# Nanobody edits against a DUF465 domain-containing protein

A tyrosine on a loop, flanked by glutamate-rich helices, was the landmark of this site on a DUF465 domain-containing protein from Gammaproteobacteria. All structures and outcomes described here were predicted by a model, and none was measured in an experiment.

Target sequence: MSIEGISVASNHFMMFEEAQREYYRQMGRLNTFGLENETHSDSIRKKMFELKDEERLLREYSASELYVIQKELKLKINDFLRELDG

Starting nanobody (VHH): EVQLVESGGGLVQPGGSLTLSCAASGFTFFMYGMAWYRQAPGKKRELVAGINIAGRTNYADSVKGRFTISRDNAKNSVYLQMNSLRAEDTAVYYCAAAPRRRGGKFIPDYWGQGTLVTVSS

Predicted structure:
């Protein structure tokens, strides 16, 4: 492995861990919202399953892709909860 | 239900321009690489342009410098700007989505119905 290859591998691992943590953080937000808002519990459960499936795929993405995924996940969940709170 | 809906195709003169659009629904758009393919009568479907999740693009040699792919995650849409059109660009253009890189390959899971582009005098 070249010096450049080692650096790329380290950056990838850091970005994977950051994206994974963001997924668990957003699943935690969804869980809390569902406990406080029983009317939406089925929608919340469906969204949480979706996020769990997505989290399992994170290792397939590059560091630059993981950066984008992490940011877009935050926006998606913010919008989702805003529409339910509506 | 996953949908990819292309629009913007039509008849155009050589040297003209068209913008193709693809509206996506039913899947998590920002986790998908997107691409445009085309198929002319009697020919195999070929990749025209791709854009990955990070915004990095790639193009077929035959369209480099003339076509530009872009994406808008807020609108769940991907676009193909086609300039300096030639008769050989005549084809049905398809939007395609690949959910992830597996082994470094983009293998589309979803395809649109296609939009016809005809470049003729």
């Amino acid at each position: 492995m070249s010096i450049e290859g080692i650096s790329v591998a380290s950056n990838h691992f850091m970005m994977f861990e950051e994206a994974q943590r963001e997924y668990y953080r957003q699943m935690g937000r969804l869980n809390t919202f569902g406990l406080e808002n029983e009317t939406h519990s089925d929608s919340i459960r469906k969204k949480m399953f979706e996020l769990k499936d997505e989290e399992r795929l994170l290792r397939e993405y590059s560091a630059s892709e993981l950066y984008v995924i992490q940011k877009e996940l935050k926006l998606k969940i913010n919008d989702f909860l805003r529409e339910l709170d509506g | 239900e996953v949908q990819l809906v292309e629009s913007g195709g039509g008849l155009v003169q050589p040297g003209g321009s068209l913008t193709l659009s693809c509206a996506a629904s039913g899947f998590t758009f920002f986790m998908y690489g997107m691409a445009w393919y085309r198929q002319a009568p009697g020919k195999k479907r070929e990749l025209v342009a791709g854009i990955n999740i990070a915004g990095r693009t790639n193009y077929a040699d035959s369209v480099k410098g003339r076509f530009t792919i872009s994406r808008d995650n807020a609108k769940n849409s991907v676009y193909l700007q086609m300039n300096s059109l030639r008769a050989e660009d005549t084809a049905v253009y398809y939007c395609a989505a690949a959910p992830r890189r597996r082994g470094g390959k983009f293998i589309p899971d979803y395809w649109g119905q296609g939009t016809l582009v005809t470049v003729s005098s």

Numbering is sequential along each chain and follows no antibody scheme. That tyrosine, target Y61, initially touched binder M31 in CDR1, I53 in CDR2, and P99 and R100 in CDR3. Binder T28 hydrogen-bonded to target E50 and E54, while binder F30 lay against target I69, E72, L73 and K76. Each mutant was made from, and compared with, the best design so far, called the parent sequence.

## R102E

R102E, in CDR3, left predicted affinity about the same, and the parent sequence was kept. The arginine had no stable partner, whereas the glutamate's backbone hydrogen-bonded to target E60. Binder R100 gained polar contacts with target E60 and E65, but binder I53, A54 and P99 each lost a contact, so gains and losses may have cancelled.

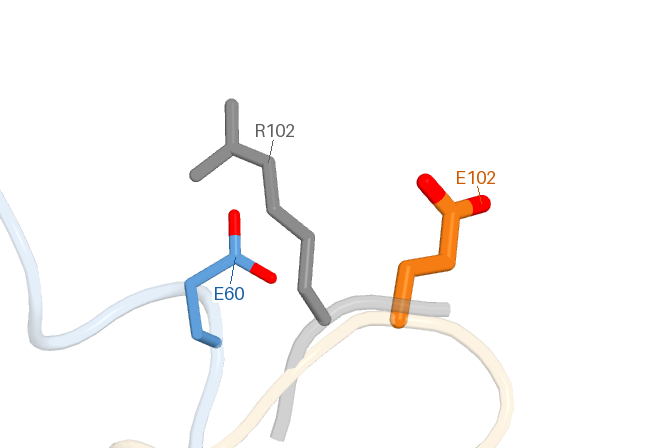
R102E beside target E60, with the old side chain gray, the new one orange and target residues blue. These views use one predicted model apiece and draw its polar contacts as dashes; the description keeps to bonds found in a majority of the models.

## T28A, R100K and F106M

Together, T28A, R100K and F106M underperformed in silico. Alanine, lacking a hydroxyl, gave up the CDR1 hydrogen bonds to target E50 and E54. In CDR3, K100 stayed on target Y61 and traded L57 and E60 for a salt bridge to E65, while position 106 remained unengaged. The missing hydroxyl was a plausible cause, but it was not tested separately.

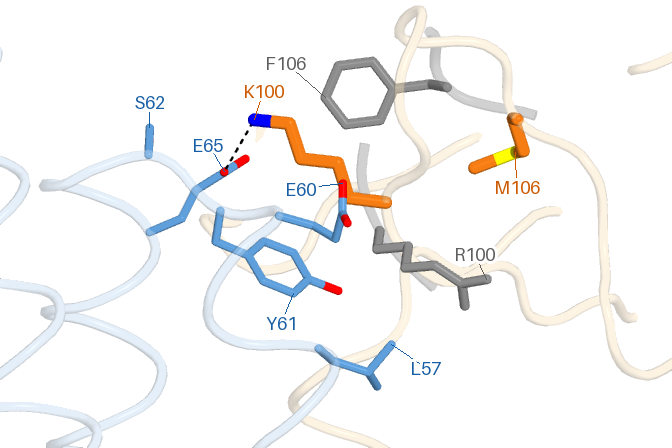
R100K and F106M with target L57, E60, Y61, S62 and E65.

## T28L

T28L was predicted to weaken binding greatly. Threonine had offered a small hydrogen-bond donor to target E50 and E54, and a larger, purely hydrocarbon side chain probably suited that acidic patch poorly. The mutant could not be placed reliably on the target, so its contacts were unknown.

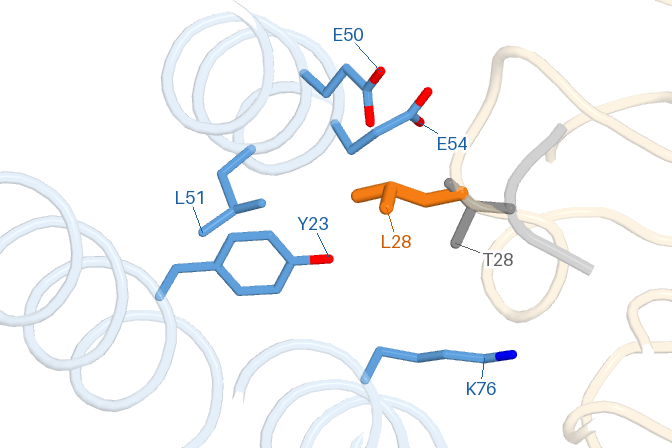
T28L with target Y23, E50, L51, E54 and K76.

## R100P

R100P outperformed the parent sequence in silico and was carried forward. Arginine had stretched across target L57, E60 and Y61, whereas proline touched only Y61. Binder A54 and P99 also lost contacts, so the interface alone did not explain the gain. Proline restricts the backbone and may have favored a useful CDR3 shape.

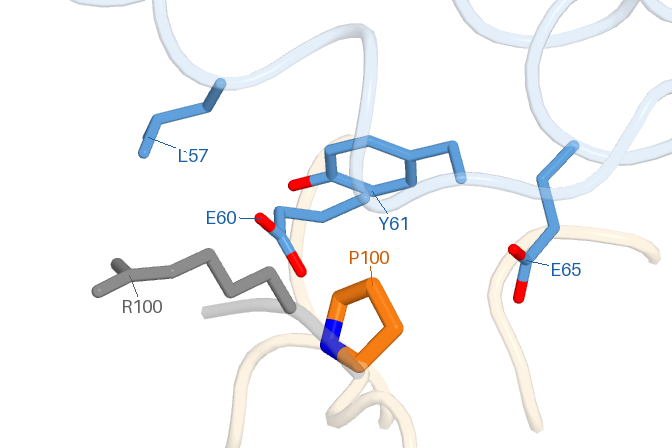
R100P with target L57, E60, Y61 and E65.

## M31I, I53H and R56Y

Predicted affinity was far lower with M31I, I53H and R56Y, and no trustworthy binding mode emerged. Binder M31 had rested on target E54, Y61 and I69, and binder I53 on target Y61 and E65, while R56 in CDR2 had no lasting contact. Branching at 31 or a polar ring at 53 could have spoiled the fit around the tyrosine, but the effects could not be separated.

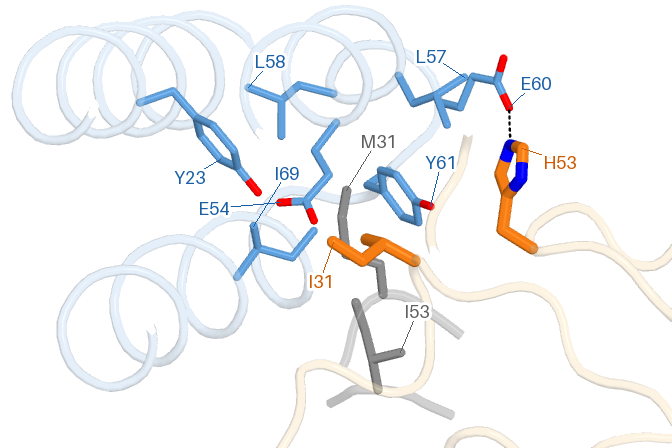
M31I and I53H among target residues including E54, Y61 and I69.

## F30Q

The CDR1 edit F30Q underperformed by a wide margin in silico. The phenyl ring had covered target I69 and L73 along with E72 and K76, whose long side chains also offer nonpolar surface. Glutamine left the docking uncertain, which suggested that a flexible amide could not replace that broad hydrophobic contact.

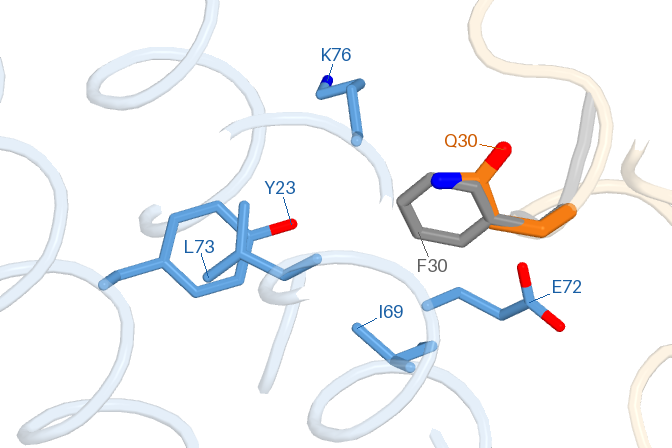
F30Q laid onto the earlier design's pose, with target Y23, I69, E72, L73 and K76.

## A54S, P100H and R102H

Combining A54S, P100H and R102H lowered predicted affinity. In CDR2, alanine had sat against target S64, which serine only grazed. Binder H100 hydrogen-bonded to target E65 in place of proline's contact with Y61, and H102 lost the salt bridge that R102 by then made with target E60. Any of these losses might have outweighed the new bond.

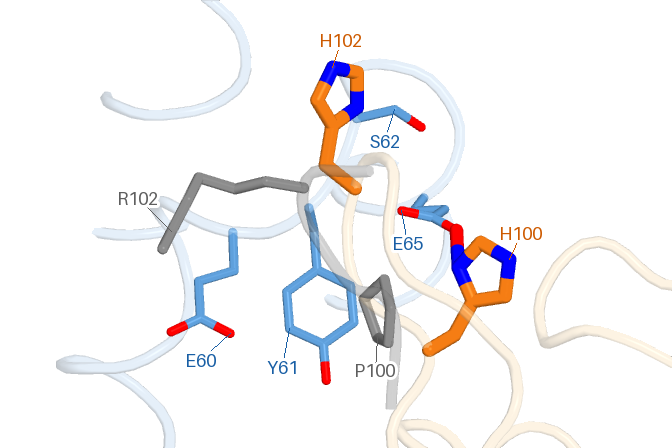
P100H and R102H with target E60, Y61, S62 and E65.

## M31R

M31R was predicted to weaken binding. Arginine preserved methionine's contacts with target E54, Y61 and I69 and added hydrogen bonds to target Y23, Y61 and the E54 backbone, although binder T28 lost its bond to target E50. Partly burying a charge means stripping water from it, which may have cost more than the added bonds returned.

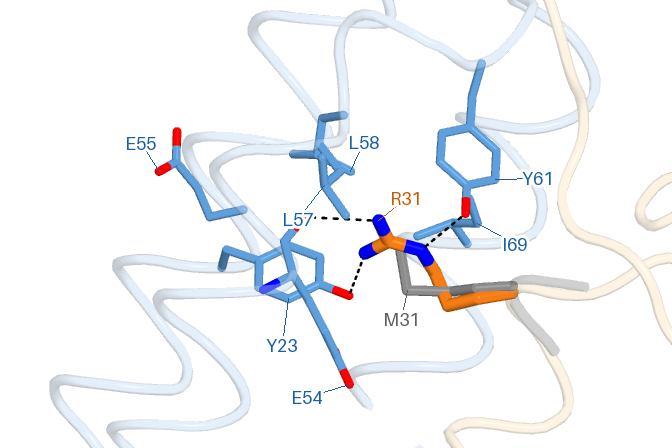
M31R among target residues including Y23, E54, Y61 and I69.

## P100L

P100L underperformed the parent sequence in silico. Leucine touched target E60 as well as Y61, and the backbone of binder P99 regained its hydrogen bond to that tyrosine. The added contacts did not account for the result, which fitted the idea that proline contributed through loop shape.

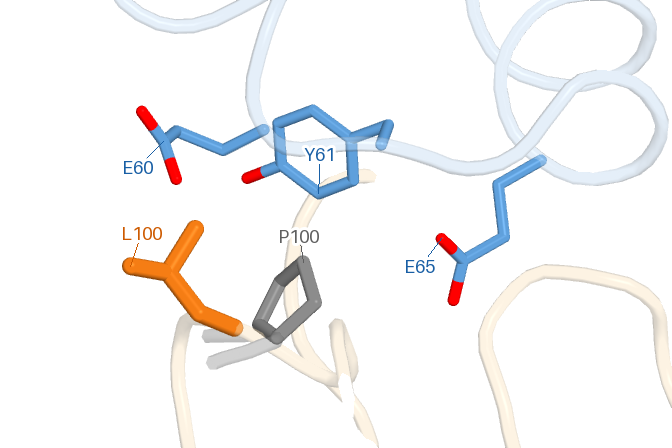
P100L with target E60, Y61 and E65.

## I53V

Predicted affinity was higher with I53V, which joined R100P in the parent sequence. Valine, one carbon smaller, kept the contacts with target Y61 and E65 and also reached I69, while neighboring binder A54 regained target E65. The shorter hydrophobic side chain may have let CDR2 settle closer to the helix.

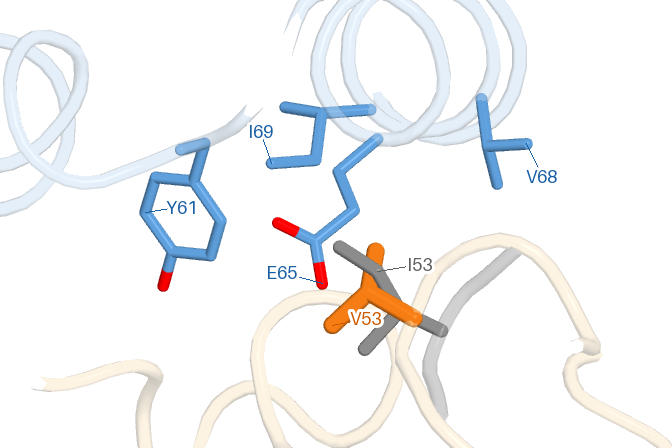
I53V with target Y61, E65, V68 and I69.

## N52H

N52H, in CDR2, lowered predicted affinity. Asparagine had only brushed target E65, and histidine made no persistent contact. So small a difference explained little, though the bulkier ring might have disturbed the loop carrying binder V53 and A54.

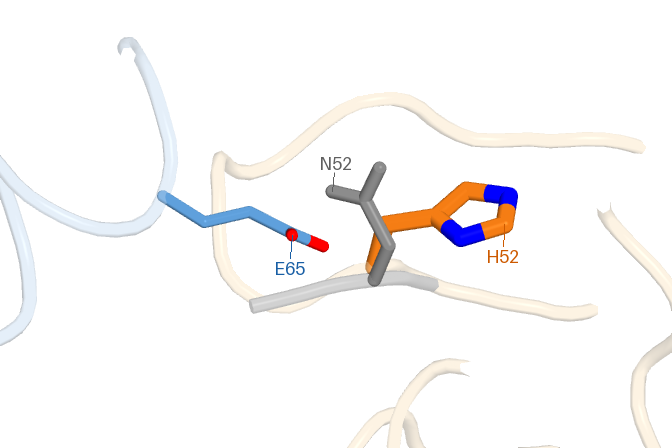
N52H with target E65.

## M31L, P99L and G103S

M31L, P99L and G103S were jointly predicted to strengthen binding, and all three entered the parent sequence. Binder L31 retained methionine's packing against target E54, Y61 and I69 and its backbone hydrogen bond to Y61. In CDR3, L99 reached target L57 where proline had been unengaged, while position 103 had no stable partner before or after. The new leucine pairing was an appealing explanation, but no mutant isolated it.

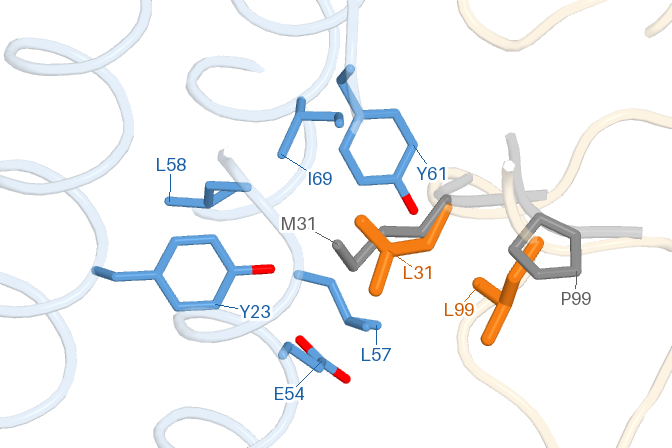
M31L and P99L with target Y23, E54, L57, L58, Y61 and I69.

## T28N

The T28N mutant underperformed in silico. Asparagine still hydrogen-bonded to target E54 but no longer nestled against it as threonine had. Polarity alone therefore seemed insufficient, and threonine's compact pairing of a hydroxyl and a methyl group probably fitted better.

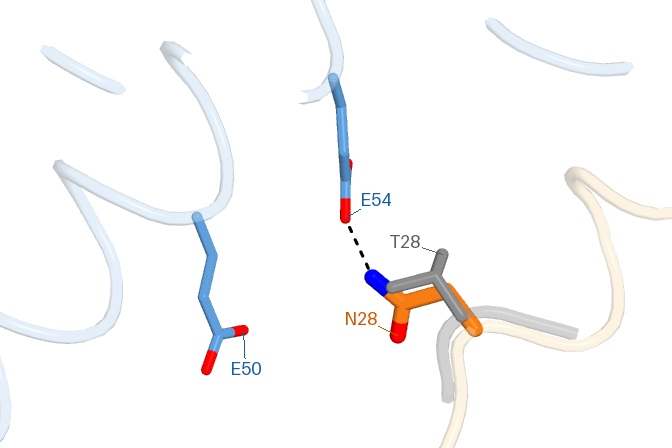
T28N with target E50 and E54.

## R102K

With R102K, predicted affinity was essentially unchanged, so arginine stayed. Its salt bridge to target E60 gave way to simple packing by lysine, and binder N52 picked up a contact with target E65. Like the earlier glutamate edit, this suggested that little depended on a salt bridge here.

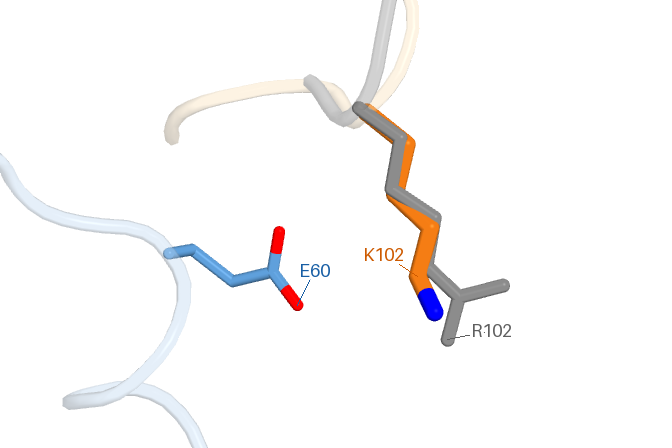
R102K with target E60.

## L31F, A54D and P100L

L31F, A54D and P100L together were predicted to weaken binding sharply. Binder F31 added contacts with target Y23 and L57. Binder D54 hydrogen-bonded to target S64 but brought a negative charge close to target E65, and L100 lost proline's contacts with target E60 and Y61. Repulsion probably contributed, and P100L had already been unfavorable alone, but each edit's share remained unknown.

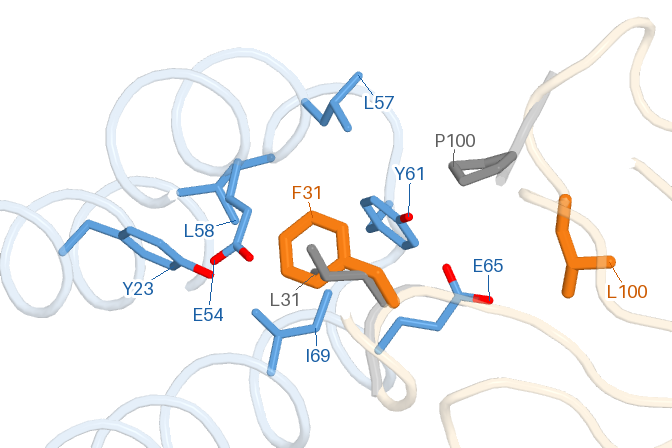
L31F and P100L among target residues including Y23, L57, Y61 and E65.

## V53N

Predicted affinity was far lower after V53N. Valine had been lying against target E65, V68 and I69, whereas asparagine held no lasting contact and the nanobody adopted a different pose. An amide of similar size apparently could not stand in for valine on this largely nonpolar patch.

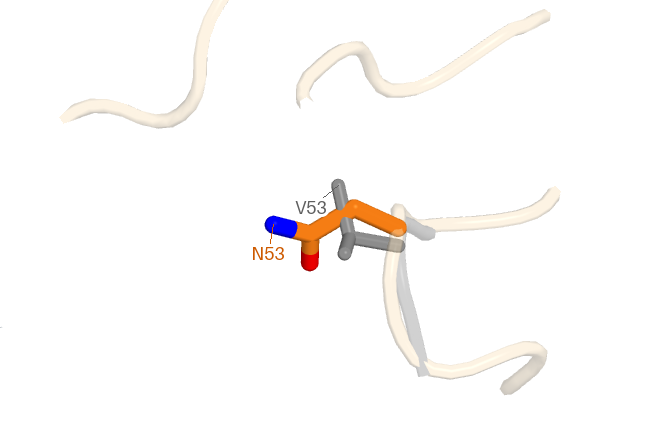
V53N with the old binder laid onto the new pose and no target residue close enough to draw.

## R100P, I53V, M31L, P99L and G103S together

The best design overall carried these five edits. It far outperformed the starting nanobody in silico, and its interface was modelled with confidence.

Final sequence: EVQLVESGGGLVQPGGSLTLSCAASGFTFFLYGMAWYRQAPGKKRELVAGINVAGRTNYADSVKGRFTISRDNAKNSVYLQMNSLRAEDTAVYYCAAALPRRSGKFIPDYWGQGTLVTVSS

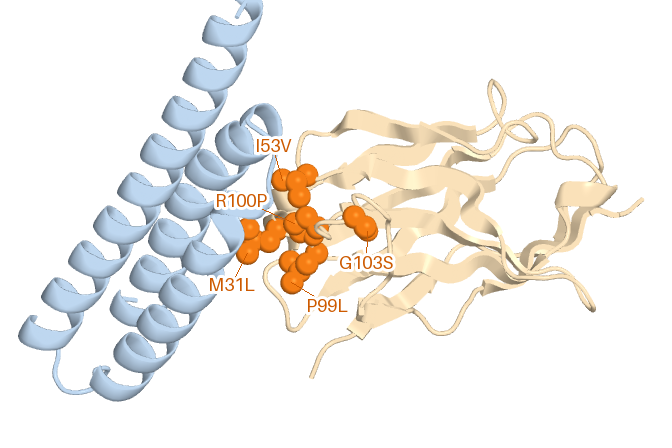
The whole final complex, with the target pale blue, the binder pale orange and side chains that differ from the start as orange spheres.

## What this target wants from a binder

The predictions favored hydrophobic packing around target Y61 and I69, with polar contacts alongside. In CDR1, that meant threonine at 28 to both bond with and lean on target E54, phenylalanine at 30 over target I69 and L73, and an uncharged, nonpolar leucine or methionine at 31. In CDR2, valine was preferred at 53, beside asparagine at 52 and a small alanine at 54 facing target S64 and E65. Binder framework residue N73 hydrogen-bonded to target E72 but was never edited.

In CDR3, the predictions favored proline at 100 even over residues that touched more of the target. Leucine at 99 against target L57 belonged to a favorable combination, and position 102 tolerated glutamate or lysine.

The models argued against polar replacements at 30 or 53, leucine or asparagine at 28, arginine at 31, histidine at 52 and, less certainly, an acid at 54. Despite the target's many glutamates, extra positive charge or hydrogen bonds were no dependable route to higher predicted affinity.